Q: What chemical problem does this site on peptide deformylase from Streptosporangiales pose?

A: It mixes greasy side chains, charges of both signs and exposed backbone, so a binder must cover nonpolar surface without burying polar groups unpartnered. All the structures and binding effects here come from computation rather than measurement.

Q: The target sequence is: MTARQIRPFTDPVLRGVAEPVTVFDRALRDVVKALTLTMRAGPGRAGLAAPQLGLPLRVVAFDYDGKAGHVVNPRLELSERRIVADEACLSAPGVWCPLERSFSVVARGRDMYGKPVTVRAIGMLARVLQHEVDHLDGVLFSDHLAPEERERFLARV

The starting 89-residue minibinder is: MAERIVPEEEYNELFAGKVLARVILPHGSIFELVPRPDPPPDPEEREYNLYEVRYDEELKLWYVGFFRRVKESEIPNLEEVIRSNIPKI

What is the predicted effect of D56S with I89K?

A: Binding suffers greatly, and the mutant has no reliable pose. The binder's Asp56 had formed a salt bridge with target Arg81, while its terminal Ile89 nestled against target Ala46, Glu87, Arg127, Val128 and His131. Serine gives up the charge pair and lysine brings charge to a partly greasy pocket, so either could be responsible.

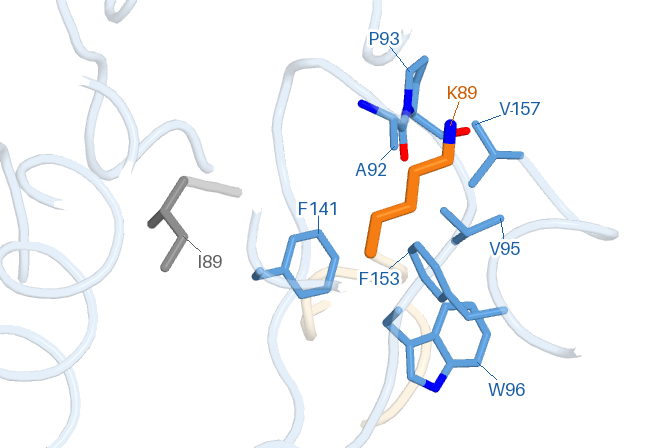
I89K laid onto the earlier pose near target Trp96, Phe141 and Phe153, with the old side chain gray, the new orange and target residues blue. In every panel, a dashed line is a polar contact in that particular model; the description keeps to bonds found in a majority of the models.

Q: Is complex formation favoured by H27L with K88A?

A: It is predicted to be strongly disfavoured, with no dependable pose. The binder's loop residue His27 had rested on target Val84, Ala85, Asp86 and Pro98. Its Lys88 touched target Leu90 and made backbone hydrogen bonds with Gly44 and Ala46. Leucine removes a polar ring and alanine shortens the reach, but their effects cannot be separated.

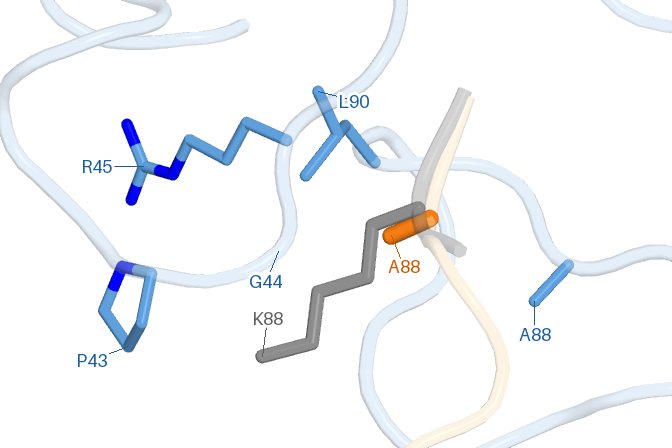
K88A beside target Gly44, Arg45 and Leu90.

Q: Does P87R improve binding, or is it a liability?

A: It is a severe predicted liability, leaving the pose uncertain. Pro87, in the binder's tail, had lain against target Tyr64 and Met124. Its ring probably suits that nonpolar patch and stiffens the tail, whereas arginine is flexible and charged.

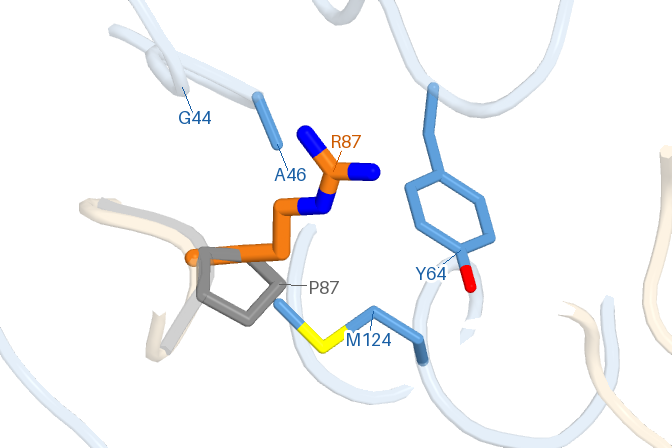
P87R near target Tyr64 and Met124.

Q: What does L20I do to affinity?

A: Predicted affinity holds steady. Neither side chain keeps contact with the target from the binder's second strand, and the substitution is not kept.

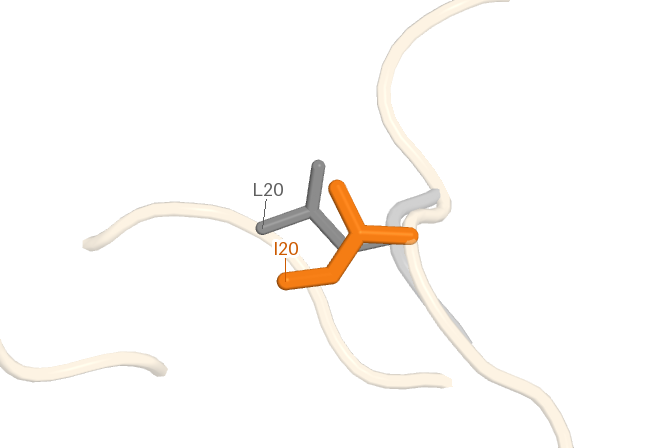
L20I, with no target residue close enough to draw.

Q: How does D56K with K88F rate?

A: Very harmful, most likely, as no convincing pose emerges. Lysine puts a positive charge where the binder paired with target Arg81, and phenylalanine may crowd the tail's backbone bonds to target Gly44 and Ala46. Neither explanation is tested separately.

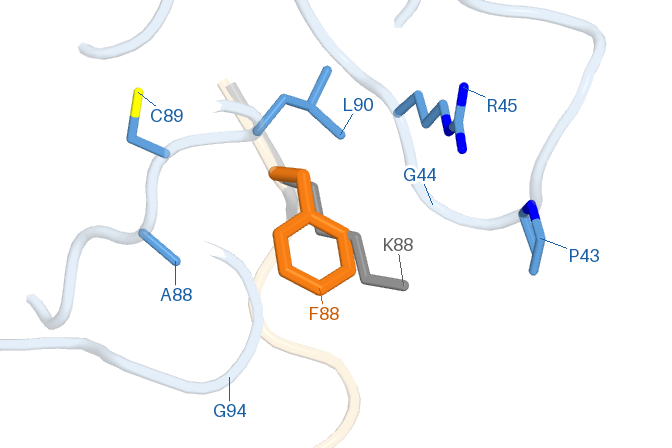
K88F near target Gly44, Arg45 and Leu90.

Q: Would R4L with I89E be expected to raise or lower binding?

A: Lower it sharply, with no trustworthy pose. Arg4, on the binder's first strand, only grazed target Ile122, whereas Ile89 was well enclosed. That makes the new acid the likelier culprit, though this mutant cannot establish it.

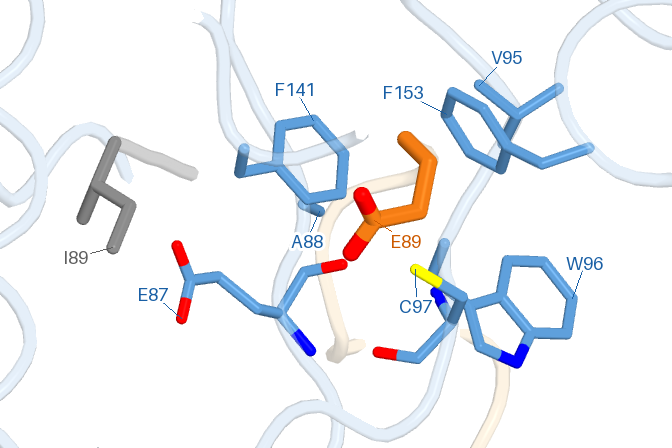
I89E laid onto the earlier pose near target Glu87, Trp96 and Phe141.

Q: What is the effect of D56Y?

A: Predicted binding improves. On the binder's fourth strand, tyrosine gives up the salt bridge but still lies against target Arg81, which binder Leu59 now touches too. An aromatic face against arginine may be worth more than an exposed charge pair. This mutant becomes the best design so far.

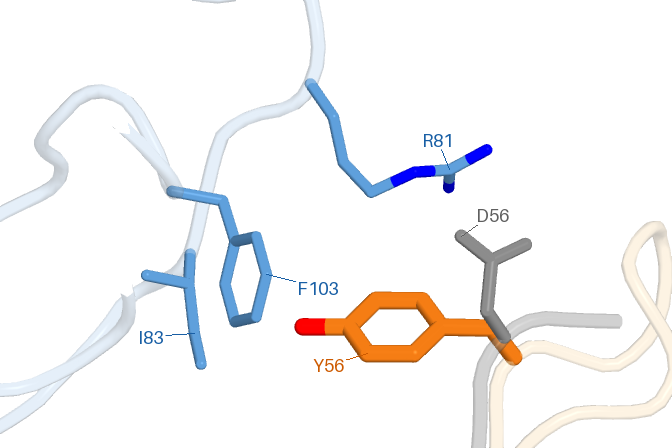
D56Y with target Arg81, Ile83 and Phe103.

Q: Is complex formation favoured or disfavoured by R54F?

A: Disfavoured, by prediction. The binder's Arg54, on the same strand, packs against target Ile83, while phenylalanine only brushes it. Binder Ser29 gains a hydrogen bond to the backbone of target Val84, apparently too little compensation. A flexible chain may fit here better than a rigid ring.

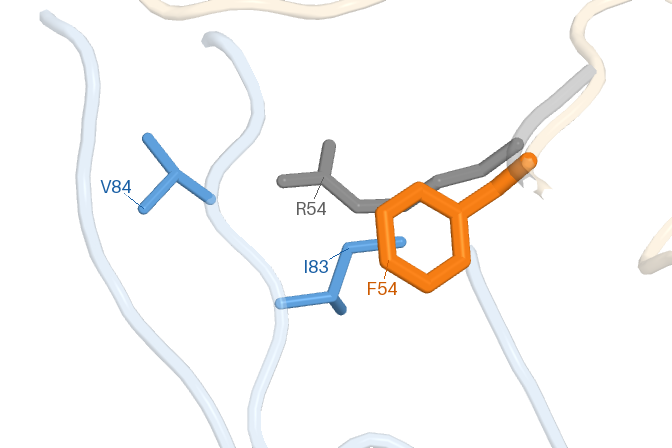
R54F beside target Ile83 and Val84.

Q: Is I86R an improvement or a liability?

A: A major predicted liability. Like isoleucine, arginine in this tail position touches target Asp86 and Trp96, and it adds a salt bridge to that aspartate. But binder Arg83 loses contact with Trp96, and binder Ile89 loses its backbone bond to target Ala88. The new charge pair seems to come at the cost of seating the tail.

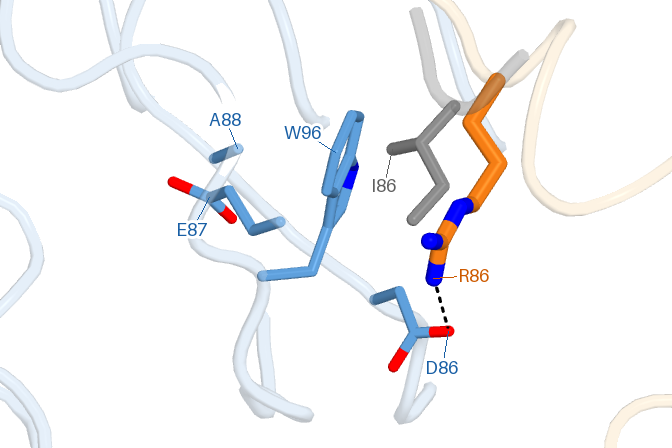
I86R with target Asp86, Ala88 and Trp96.

Q: What do E52M and F66P together do to affinity?

A: They raise predicted affinity. The binder's Glu52 had no lasting contact, but Met52 reaches from the fourth strand onto target Ile83 and Ala85, a sensible nonpolar match. On the fifth strand, Phe66 skimmed target Tyr64 and Asp65, whereas Pro66 hydrogen-bonds to Tyr64 through its backbone.

Elsewhere, binder Ser29 and Tyr56 bond to the backbone of target Val84 and Arg82 respectively, and binder Tyr63 meets target Ile83. The substitutions share the credit, and both join Tyr56 in the best design so far.

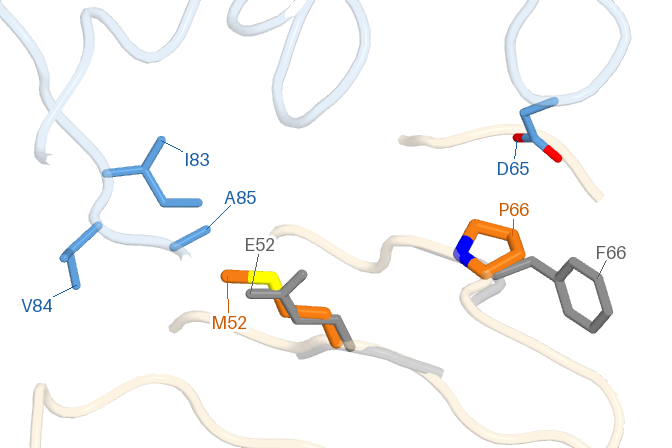
E52M and F66P with target Asp65, Ile83 and Ala85.

Q: How would you rate R54Y with Y56D?

A: Harmful, most likely. Binder Tyr54 keeps the contact with target Ile83. Asp56 restores the salt bridge to target Arg81 but forfeits tyrosine's contact with Phe103 and its bond to the Arg82 backbone, a plausible cost. Binder His27 also lets go of target Ala85 and Asp86.

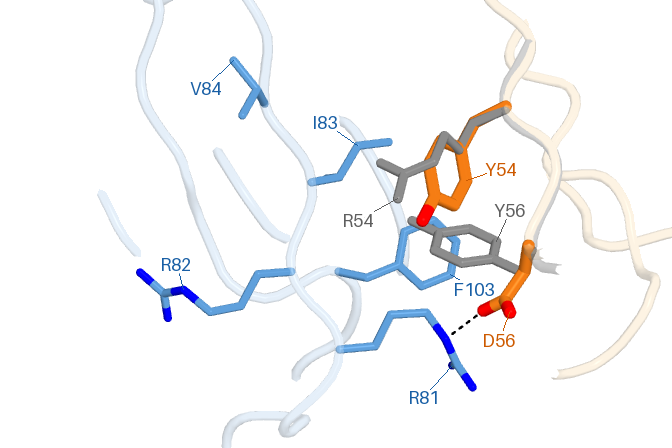
R54Y and Y56D with target Arg81, Ile83 and Phe103.

Q: Against the best design so far, should H27N raise or lower binding?

A: Lower it greatly, most likely, and no clear pose remains. The binder's His27 had covered target Val84, Ala85, Asp86 and Pro98 and hydrogen-bonded to Asp86. Asparagine can also hydrogen-bond, so the ring's size and shape probably matter.

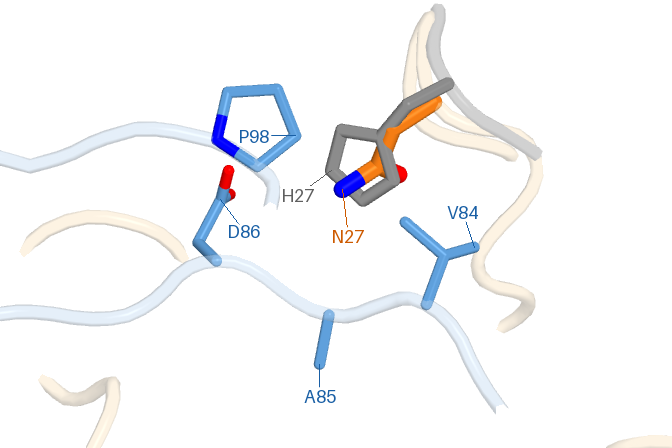
H27N laid onto the earlier pose near target Val84, Asp86 and Pro98.

Q: What is the effect of Y56D alone?

A: Predicted binding suffers badly. The aspartate holds only a salt bridge to target Arg81, losing tyrosine's packing on Arg81 and Phe103 and its bond to Arg82. The loss was milder alongside R54Y, which the contacts do not clearly explain.

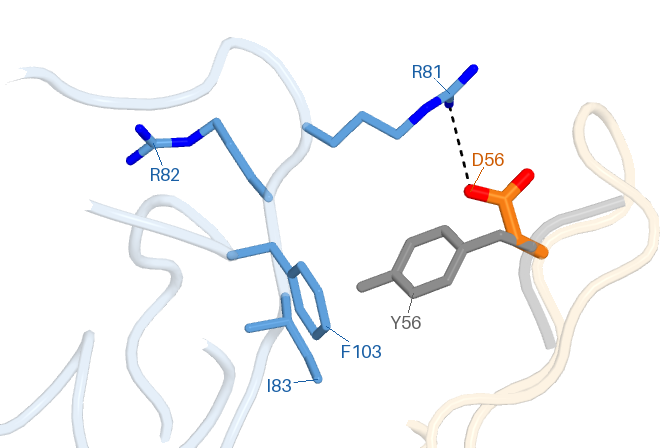
Y56D with target Arg81, Arg82 and Phe103.

Q: Does E32D favour complex formation?

A: Formation is predicted to be essentially unaffected. The acid on the binder's third strand has no steady target partner at either length, and Glu32 stays.

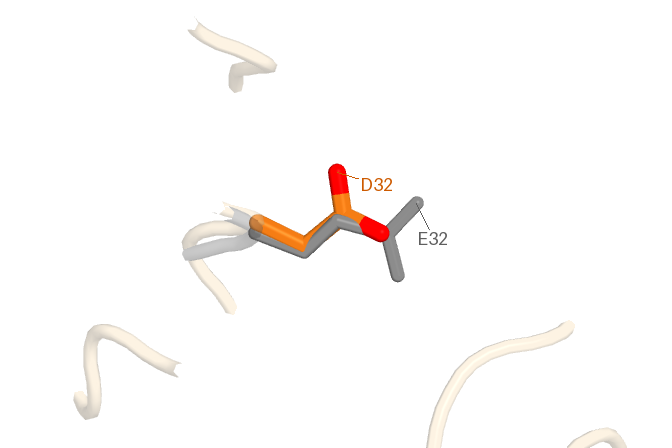
E32D, with no target residue within drawing range.

Q: Does Y56D with E58D help, or is it a liability?

A: It is a large predicted liability. Both aspartates form salt bridges with target Arg81, but the tyrosine's ring is gone and the shorter Asp58 loses the packing that the binder's loop residue Glu58 made there. New contacts from binder Ile5 to target Ile122 and binder Arg54 to the target's Arg82 backbone do not rescue it. Y56D alone could account for the drop.

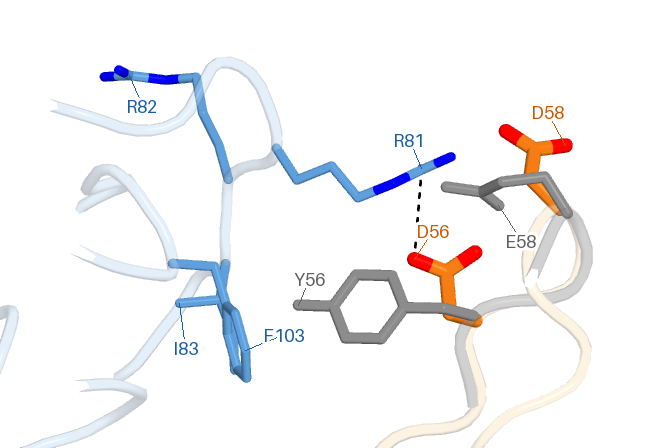
Y56D and E58D near target Arg81 and Phe103.

Q: What does A2P do to affinity?

A: Nothing meaningful is predicted, so Ala2 stays. Either residue, near the start of the binder, only grazes target Asp65. Binder His27 loses its contacts with target Ala85 and Asp86 at no evident cost, suggesting that these particular contacts are dispensable.

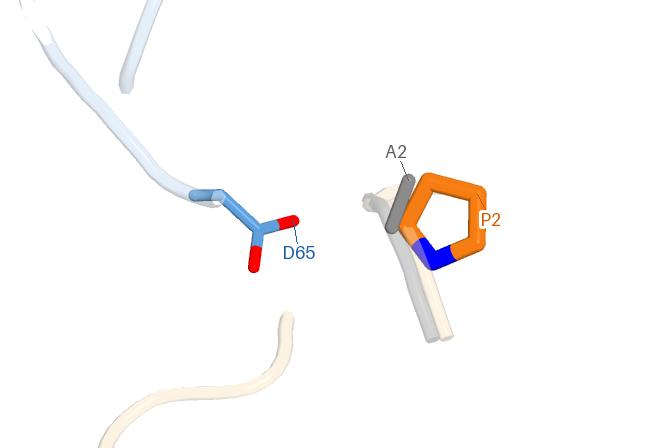
A2P beside target Asp65.

Q: How does H27N with Y56D rate?

A: Very harmful, most likely, with no settled pose. The binder gives up the ring against target Val84 and Pro98 and the ring against target Arg81 and Phe103. Each substitution is already costly alone.

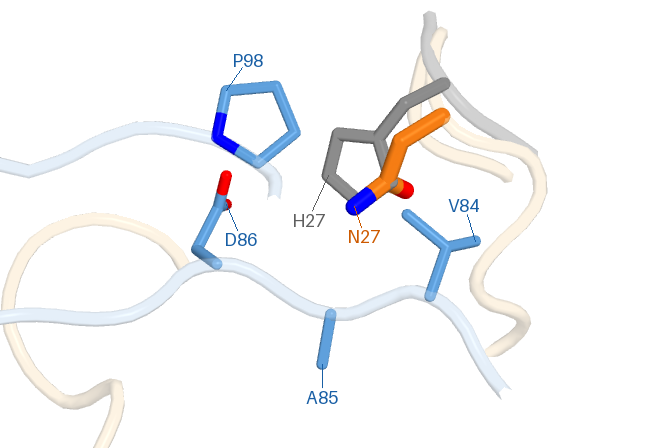
H27N laid onto the earlier pose beside target Val84, Ala85, Asp86 and Pro98.

Q: Would R54M with I89E be expected to raise or lower binding?

A: Lower it, most likely. Binder Met54 still packs on target Ile83. Binder Glu89 stays against target Val128 and His131 and hydrogen-bonds to Gln52 and His131, but it loses Ala46 and Arg127 and sits near the negative Glu87 and Glu132. Repulsion is a plausible cause, though not isolated.

Binder His27 again releases target Ala85 and Asp86, while binder Pro66 gains contact with target Asp65 and binder Lys88 a backbone bond with target Gly47.

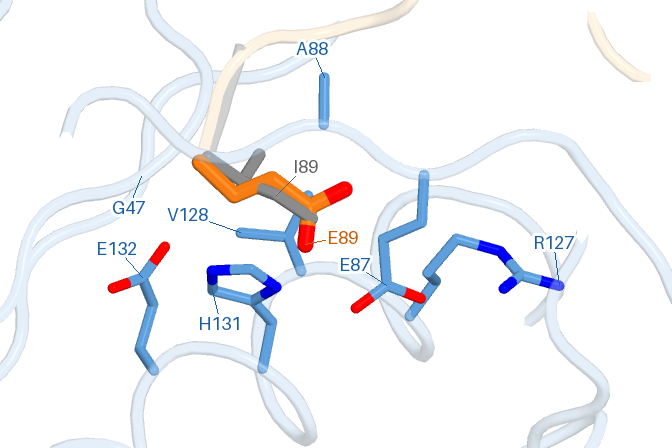
I89E among target Glu87, Val128, His131 and Glu132.

Q: Which design comes out best overall?

A: The one carrying E52M, D56Y and F66P. It is predicted to bind better than the starting design, with a confidently modelled interface.

Its sequence is: MAERIVPEEEYNELFAGKVLARVILPHGSIFELVPRPDPPPDPEEREYNLYMVRYYEELKLWYVGPFRRVKESEIPNLEEVIRSNIPKI

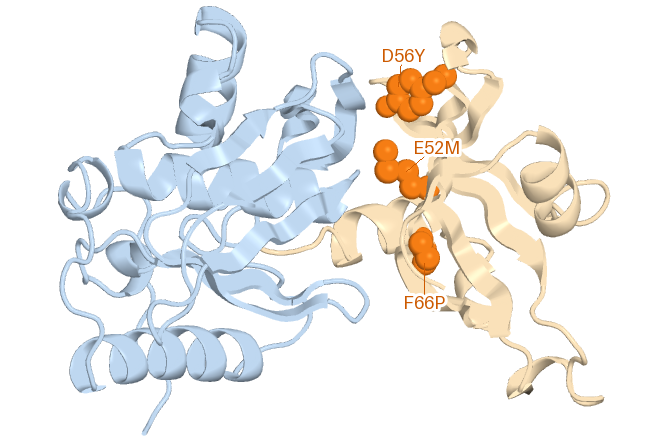
The final complex, with the target pale blue, the binder pale orange and side chains that differ from the start as orange spheres.

Q: What does this target want from a binder?

A: The predictions favour an aromatic at binder position 56 against target Arg81 and Phe103, histidine at 27 over target Val84 and Pro98, and arginine rather than phenylalanine at 54 beside target Ile83. Met52 and Pro66 are favoured as a pair. In the tail, they favour nonpolar Ile86 on target Trp96 and Pro87 on target Tyr64 and Met124. Lys88 and Ile89 also look worth keeping, although they change only alongside other substitutions. Binder Glu3, Tyr63 and Arg83 carry further contacts but are untested.

The predictions discourage arginine at 86 or 87, asparagine at 27 and, less certainly, a charged side chain at 89. Above all, they weigh against trading close packing for a salt bridge.